The target is a carboxypeptidase regulatory-like domain-containing protein from a Planctomycetota bacterium.

Target sequence: MYILQNSNTSAKTRYWILLLISIIHLGCSGDDRGLAPVSGTIFFKGKPLADAAINFIPEDTTGRVAAGSSDKDGKYKLTSFQINDGAKIGKYAITIRAEEGGDSKLKPADALDFVRGKIITPLKYSRPETSGLTAEVARKNNVIDFQLSE

Starting minibinder sequence: DKKEREYRKQAIEQIKDAYKSFKKNEIDEKQLVKFIRSLLYFLFGASLKSPKGKKAYKKKIKLFRKYSNNEIGIDDLVKKILKLLEKFD

Structure prediction before any mutation:
């Protein structure tokens, strides 16, 4: 029953393709540190807030701080272990702070020791215990926006 | 306290990992510096209550000033920030 070319060859080829797909799926799980992507937009006074530092502070003592910064359009992405890898699943208190002239080049105002300079975000958002901002990171693409008020 | 020490240990690891990514050209210098600054902004905000924390904050400001003035490069900035965080413990 060796009909050489048609049914046996096709079934054998499909078997190997299915096995390869299974191996690929197993390999993809090797980077799962309980991380999920986290991005969003920060607003203040109804406008995107550029160059803001954002930190996700885990409520669980075994958790990991995730950090990011907003771009010119107020958009941020979080990093926990490697740049833009997101945050661990869990609950977080959020801190957000921006200073005038918080550009990629550190301005001379940043070099002035105790000049708080132009901190443009309300100070309550600078500490996890006062910010009132929270988020939960779930196993999905998390898009989480923040509207700062004052 | 214990939470602050744990956060500093995590930040040391995060900065080392980000620096490795920079050396591999996976991220640029601007991304590396912004990430470090965001982490330190949280860490030192909590530490300003103590004399140790205030001293470390002043050293951080001086290091970033030197970097901004091209007095030190990125490799020296990273090295000295890591040393500063390690001395805290």
């Amino acid at each position: 029953m060796y009909i050489l070319q048609n049914s046996n060859t096709s079934a054998k080829t499909r078997y190997w393709i299915l096995l390869l797909i299974s191996i690929i799926h197993l390999g993809c799980s090797g980077d799962d540190r309980g991380l999920a992507p986290v991005s969003g937009t920060i607003f203040f006074k109804g406008k995107p807030l550029a160059d803001a530092a954002i930190n996700f502070i885990p409520e669980d003592t075994t958790g990991r701080v995730a950090a990011g910064s907003s771009d010119k359009d107020g958009k941020y992405k979080l990093t926990s272990f490697q740049i833009n890898d997101g945050a661990k699943i869990g609950k977080y208190a959020i801190t957000i702070r921006a200073e005038e002239g918080g550009d990629s080049k550190l301005k001379p105002a940043d070099a002035l020791d105790f000049v708080r300079g132009k901190i443009i975000t309300p100070l309550k958002y600078s500490r996890p215990e006062t910010s009132g901002l929270t988020a939960e990171v779930a196993r999905k693409n998390n898009v989480i926006d923040f509207q700062l008020s004052e | 306290d214990k939470k602050e020490r744990e956060y500093r240990k995590q930040a040391i690891e995060q900065i080392k990992d980000a620096y490795k990514s920079f050396k591999k050209n996976e991220i640029d210098e601007k991304q590396l510096v912004k990430f470090i600054r965001s982490l330190l902004y949280f860490l030192f905000g909590a530490s300003l209550k103590s004399p140790k924390g205030k001293k470390a904050y002043k050293k951080k400001i001086k290091l970033f000033r030197k970097y901004s003035n091209n007095e030190i490069g990125i490799d020296d900035l990273v090295k000295k920030i890591l040393k500063l965080l390690e001395k805290f413990d």

All structures and binding outcomes described here are computed predictions, not measurements.

## Design 1

Editing the starting binder with Q14H and Y41Q is predicted to weaken binding. In helix 1, H14 keeps the glutamine's hydrogen bonds to the backbone of target V65 and S80 and adds one to R64. In helix 2, Q41 rests against target R97, giving up the tyrosine's packing on A53 and E99. Losing the ring is the likelier cost, though neither edit is tested alone. The starting binder remains the parent sequence, the best so far and the basis for further edits.

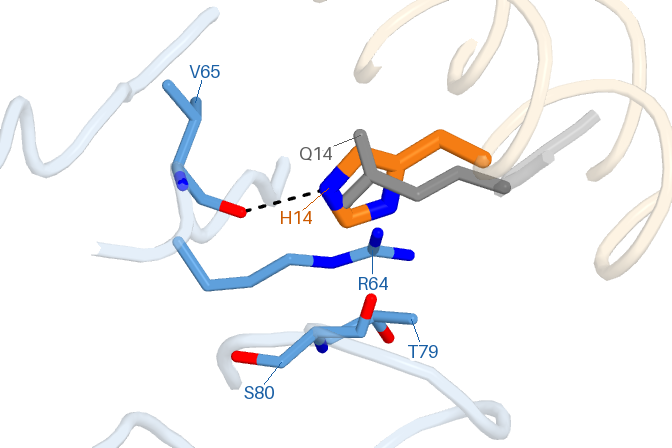
Q14H beside target R64, V65 and S80, with the old side chain in gray, the new one in orange and target residues in blue. Dashes in these pictures mark polar contacts in a single prediction; the discussion ignores those that don't recur across predictions.

## Design 2

With Y7F and Q14Y, predicted affinity decreases sharply. In the parent sequence, Y7 lies against target I57 and V65, while Q14 hydrogen-bonds to the target backbone. The variant cannot be placed reliably, so its contacts are unknown. A tyrosine may be too bulky for position 14, but the missing hydroxyl at position 7 could also matter.

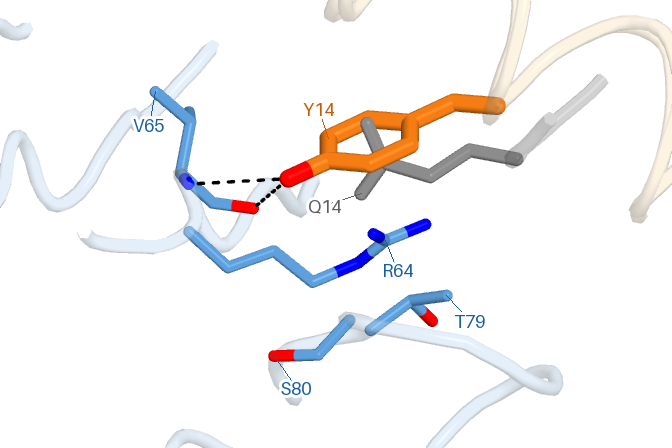
Q14Y with target R64, V65, T79 and S80.

## Design 3

F35S and G45K are predicted to destabilize the complex severely. F35, in helix 2, covers target A67, T79 and I83, a patch that serine is probably too small and polar to fill. The loop residue G45 lies at the edge of target R127, where a lysine could meet charge repulsion. Both explanations are tentative because the variant has no dependable binding geometry.

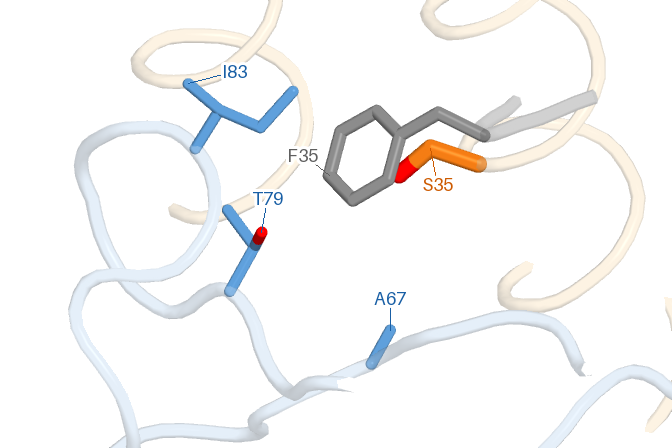
F35S with target A67, T79 and I83.

## Design 4

The pair S38L and R65F is predicted to diminish binding. Binder S38 hydrogen-bonds to target N55 and G68. Leucine trades those bonds for packing on A53, A67, G68 and S69, and neighboring binder L39 loses its contact with A67. In helix 3, F65 settles on target P108. New contacts also form elsewhere without an overall gain, perhaps because leucine is too large for this close approach to the target's strands.

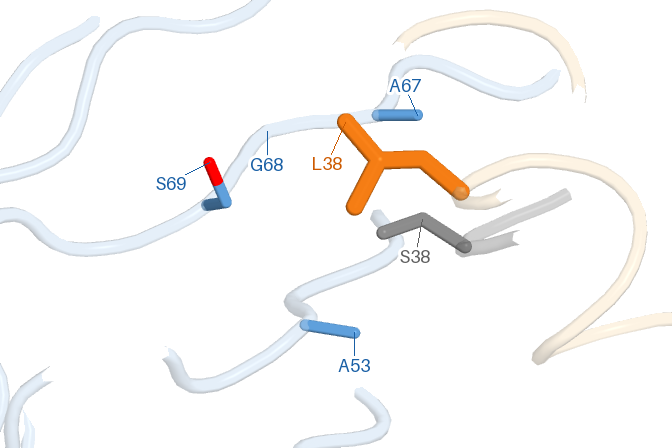
S38L with target A53, A67, G68 and S69.

## Design 5

Combining E13D with F35S is predicted to be strongly deleterious. The shorter D13 only grazes target R64, losing the salt bridge that glutamate makes, and S35 has no lasting contact with the target. Both designs containing F35S fare very poorly, which suggests that the ring matters, although the lost salt bridge may share the blame here.

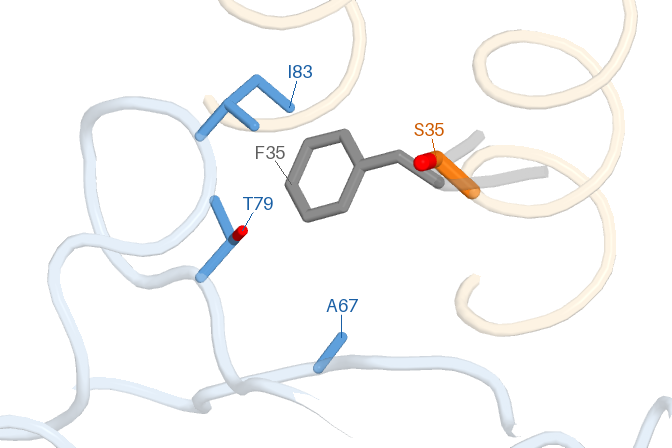
F35S alongside target A67, T79 and I83.

## Design 6

Predicted affinity decreases with F35Y and R37G. Y35 still packs on target A67 and T79 but leaves I83, while G37 gives up the arginine's contact with target L106. The binder also shifts on the target. Glycine tends to destabilize helices, so the cost could come from helix 2 itself as well as from the lost contacts.

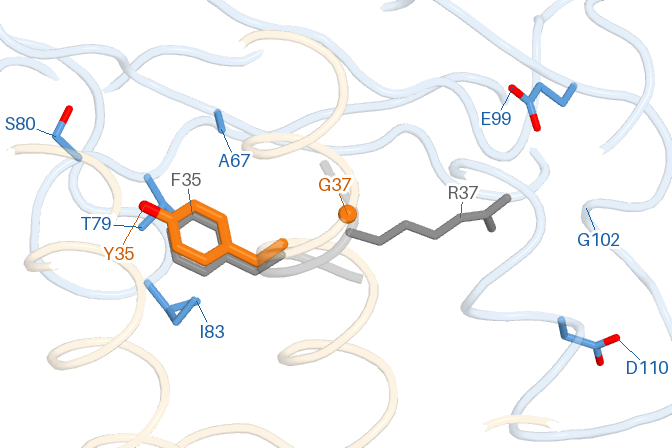
F35Y and R37G with target residues including A67, T79, I83 and E99.

## Design 7

E6R and L48P together are predicted to boost binding. E6, in helix 1, has no persistent contact, whereas R6 hydrogen-bonds to the backbone of target T61 and G63. Arginine's long side chain and hydrogen-bond donors suit the carbonyls of such a loop. Position 48 stays off the target, though proline may stiffen its loop, and the binder's placement changes, so either edit could contribute. Both are carried forward in the new parent sequence.

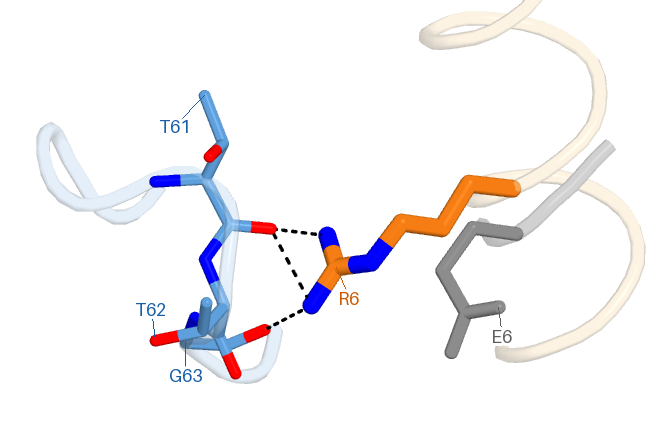
E6R with target T61, T62 and G63.

## Design 8

Adding D17N and S38T is predicted to strengthen binding. D17, in helix 1, only brushes target F81. N17, whose amide can donate a hydrogen bond, binds the F81 backbone and packs on Q82. T38 keeps the backbone hydrogen bond to target N55 and the packing on A53, loses the bond to G68 and adds contact with A67. Its extra methyl group may fill space without leucine's bulk. Elsewhere, binder K34 gains a salt bridge to target D103, and F35 leaves I83. This design becomes the parent sequence, with the two edits' shares unresolved.

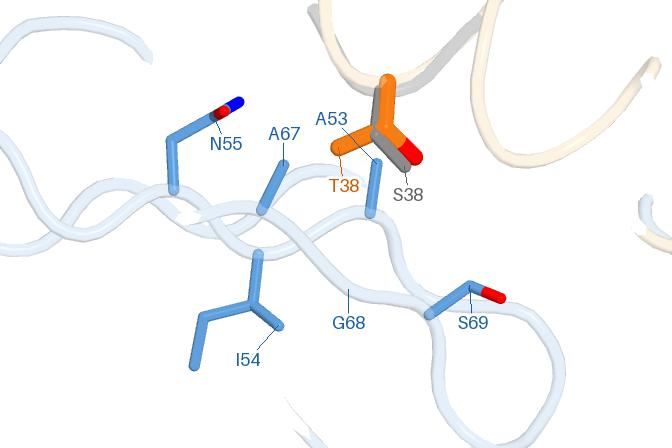
S38T with target A53, N55, A67 and G68.

## Design 9

G45A with R65A is predicted to be neutral. Binder position 45 remains at the fringe of the interface, and A65 drops only a glancing contact with target L112. Binder Y67 and N70 pick up contacts with target K105, to no net effect. Neither edited position appears to contribute much, and the parent sequence stays as it is.

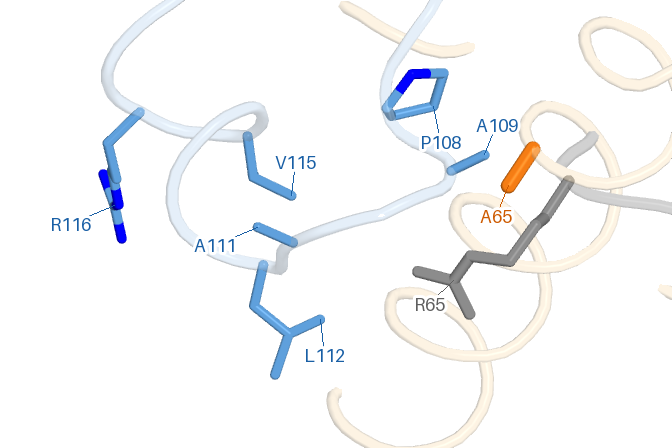
R65A with target P108, L112, V115 and R116.

## Design 10

Y7V and R37P are predicted to weaken binding greatly. In the current parent sequence, Y7 packs on target P58 and V65, and R37 forms a salt bridge with target D51. No trustworthy complex emerges for the variant. Valine has less reach than tyrosine, and proline both removes the charge and is likely to disrupt helix 2.

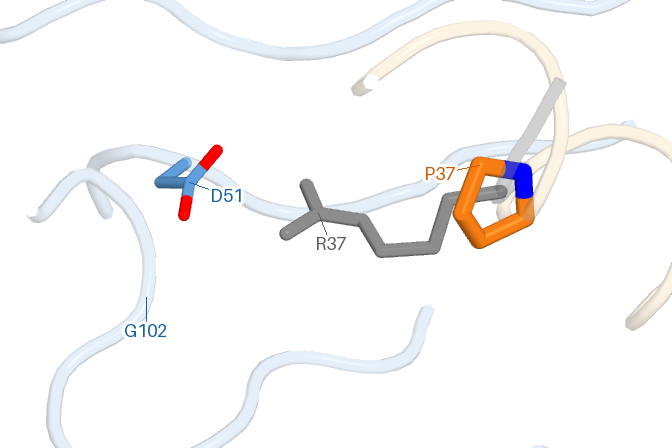
R37P with target D51 and G102, the variant overlaid on the parent sequence's pose.

## Design 11

The edits E13R and R65Q are predicted to destabilize the complex. R13 replaces the salt bridge to target R64 with a close approach of positive charges, and Q65 makes no sustained contact. The binder moves, losing the packing of N17 on target Q82 and of K34 on target D103. Since alanine at position 65 is tolerated in design 9, the charge reversal is the more plausible cause.

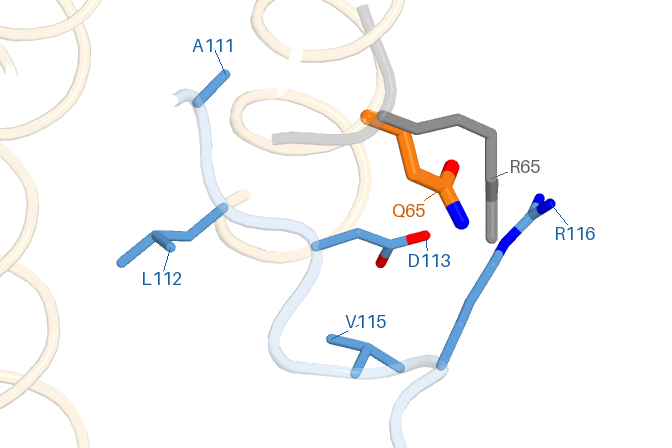
R65Q with target L112, D113, V115 and R116.

## Design 12

Introducing E29K and K34I is predicted to be deleterious. Position 29 stays clear of the target with either side chain. K34, also in helix 2, forms salt bridges with target D51 and D103, whereas I34 merely skims S69. A nonpolar residue cannot pair with these acids, which probably explains the decline.

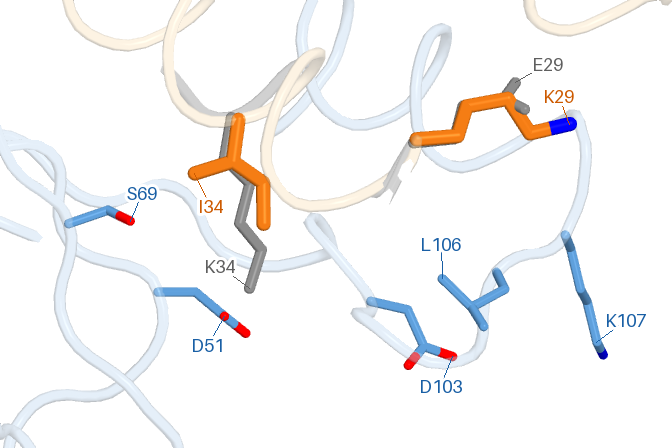
K34I and E29K with target residues including D51, S69 and D103.

## Design 13

Predicted affinity decreases when S21W is paired with K34N. The small S21 in helix 1 hardly reaches the target, while W21 spreads over target T79, F81, Q82 and I83. However, binder N17 loses its packing on Q82, and the short, neutral N34 forms no salt bridges. Any benefit from the tryptophan seems too small to cover these losses.

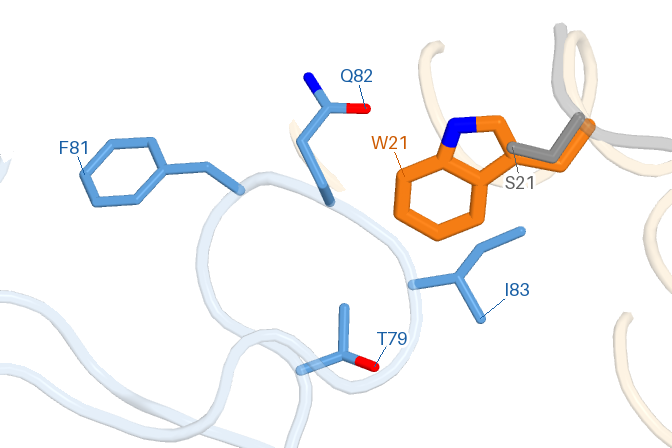
S21W with target T79, F81, Q82 and I83.

## Design 14

R65Q and S68Q, both in helix 3, are predicted to leave binding about the same. Q65 again sits off the target. Q68 packs on target L106 and L112, where serine only skirts K107 and P108, but this brings no net gain and the parent sequence is kept. Tolerance of R65Q here supports E13R as the cost in design 11.

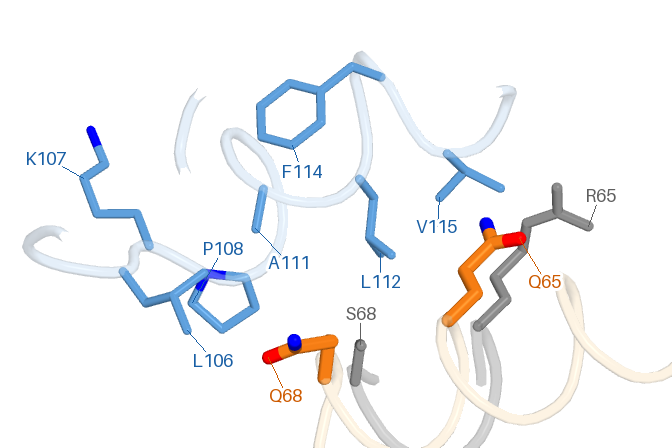
S68Q and R65Q with target L106, K107, P108 and L112.

## Design 15

Together, F35N and K49R are predicted to diminish binding. N35 loses the packing on target A67 and T79 and only grazes I83, and binder K34 loses its salt bridge to target D103. Loop position 49 has no stable contact before or after. As with serine, a small polar side chain appears to be a poor substitute for F35.

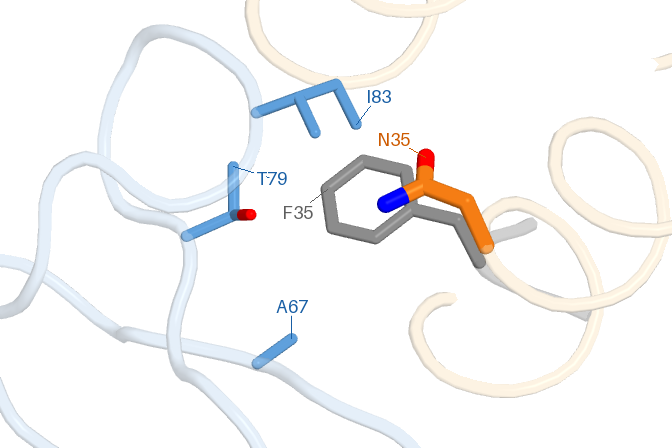
F35N with target A67, T79 and I83.

## Design 16

A large decrease in predicted affinity follows E13Q and Y41R. The neutral Q13 no longer engages target R64. Y41 packs on target A53 and R97 and hydrogen-bonds to E99; R41 keeps A53 and forms a salt bridge with E99, but leaves R97. Binder N17 and K34 also lose contacts with target Q82 and D103, respectively. The new charge pair apparently cannot offset these combined losses.

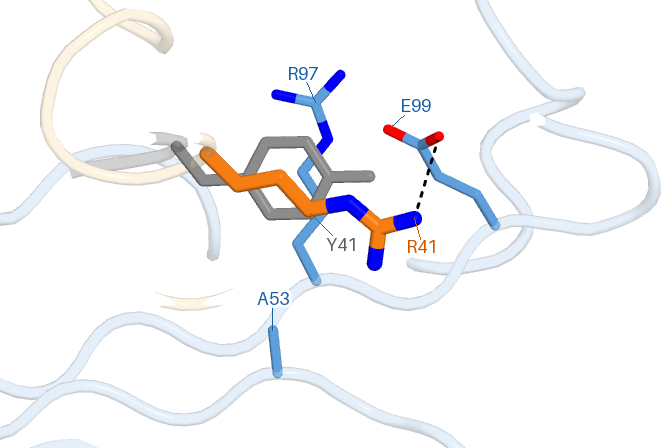
Y41R with target A53, R97 and E99.

## Design 17

The combination of K30H and A46E is predicted to be neutral. H30, in helix 2, still packs on target D103 but loses the lysine's salt bridge. In the loop, E46 forms a salt bridge with target R97, and binder R37 gains one with target E99. Gains and losses may cancel, and neither edit is carried forward.

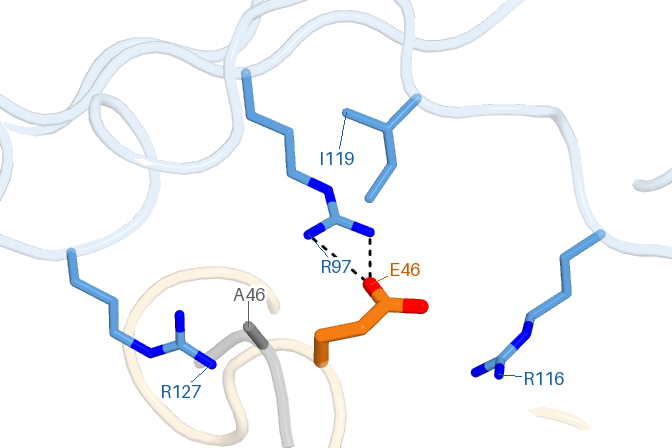
A46E with target R97, R116, I119 and R127.

## Design 18

Y41E and N70Y are predicted to be highly deleterious. E41 forms salt bridges with target R97 and R116, but it loses the packing on A53 and brings a negative charge close to E99. Loop position 70 stays away from the target in both forms. Designs with glutamine, arginine or glutamate at position 41 all fall behind, suggesting that tyrosine's ring and uncharged hydroxyl suit this site of mixed charge.

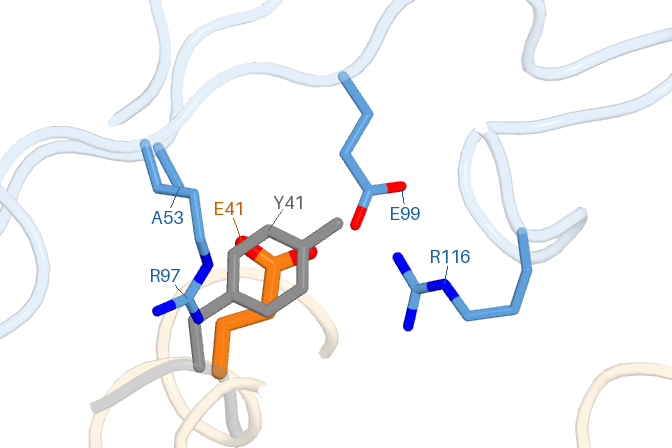
Y41E with target A53, R97, E99 and R116.

## Design 19

With S68E and N70W, the complex is predicted to be greatly destabilized. E68 forms a salt bridge with target R116 and W70 packs on target K105, where the original residues make little or no contact. The binder shifts, however, and K34 loses its salt bridge to target D103. These contacts do not readily explain so large a drop.

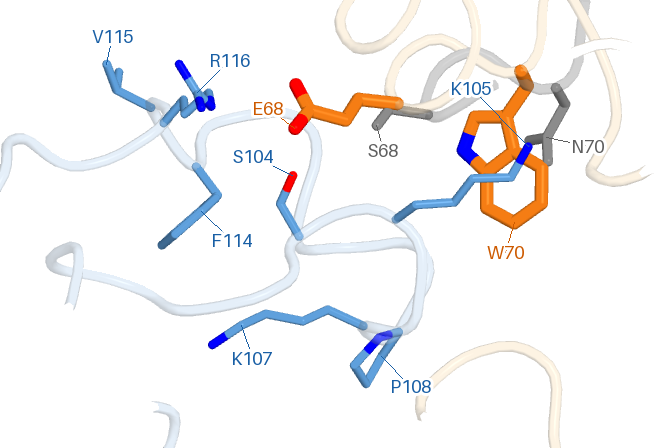
S68E and N70W with target K105, K107, P108 and R116.

## Overall outcome

Design 8 is the best overall, carrying E6R, D17N, S38T and L48P. It is predicted to bind far more strongly than the starting binder, and its interface is modelled with confidence.

Final sequence: DKKERRYRKQAIEQIKNAYKSFKKNEIDEKQLVKFIRTLLYFLFGASPKSPKGKKAYKKKIKLFRKYSNNEIGIDDLVKKILKLLEKFD

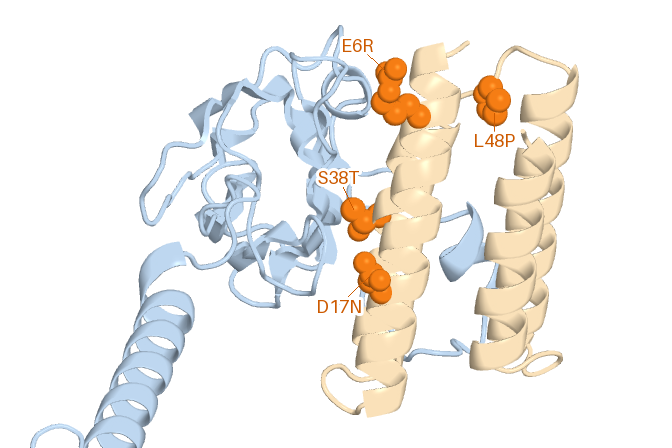
The final complex, with the target in pale blue, the binder in pale orange and side chains that differ from the start as orange spheres.

## What the target wants

The predictions favor an interface carried by binder helices 1 and 2, although paired edits leave individual contributions uncertain. Helix 1 supplies hydrogen-bond donors to the target backbone: R6 to T61, Q10 to G63 and V65, Q14 to V65 and S80, and N17 to F81. Its Y7 packs on target P58 and V65, and position 13 favors glutamate, long enough to pair with target R64.

On helix 2, the predictions favor aromatic F35 over target A67 and T79, compact T38 against A53, N55 and A67, and Y41 among A53, R97 and E99. Binder L39 and F42 and the loop residue I27 add nonpolar packing. Positive charges face target D51 and D103, with K34 appearing more important than K30, and R37 also pairing with D51.

The predictions argue against small polar residues at 35, leucine at 38, glycine or proline at 37, replacing Y41, and removing the charges at 13 or 34. Positions 45 and 65 seem to tolerate modest changes, and extra contacts from helix 3 and the following loop bring no predicted gain.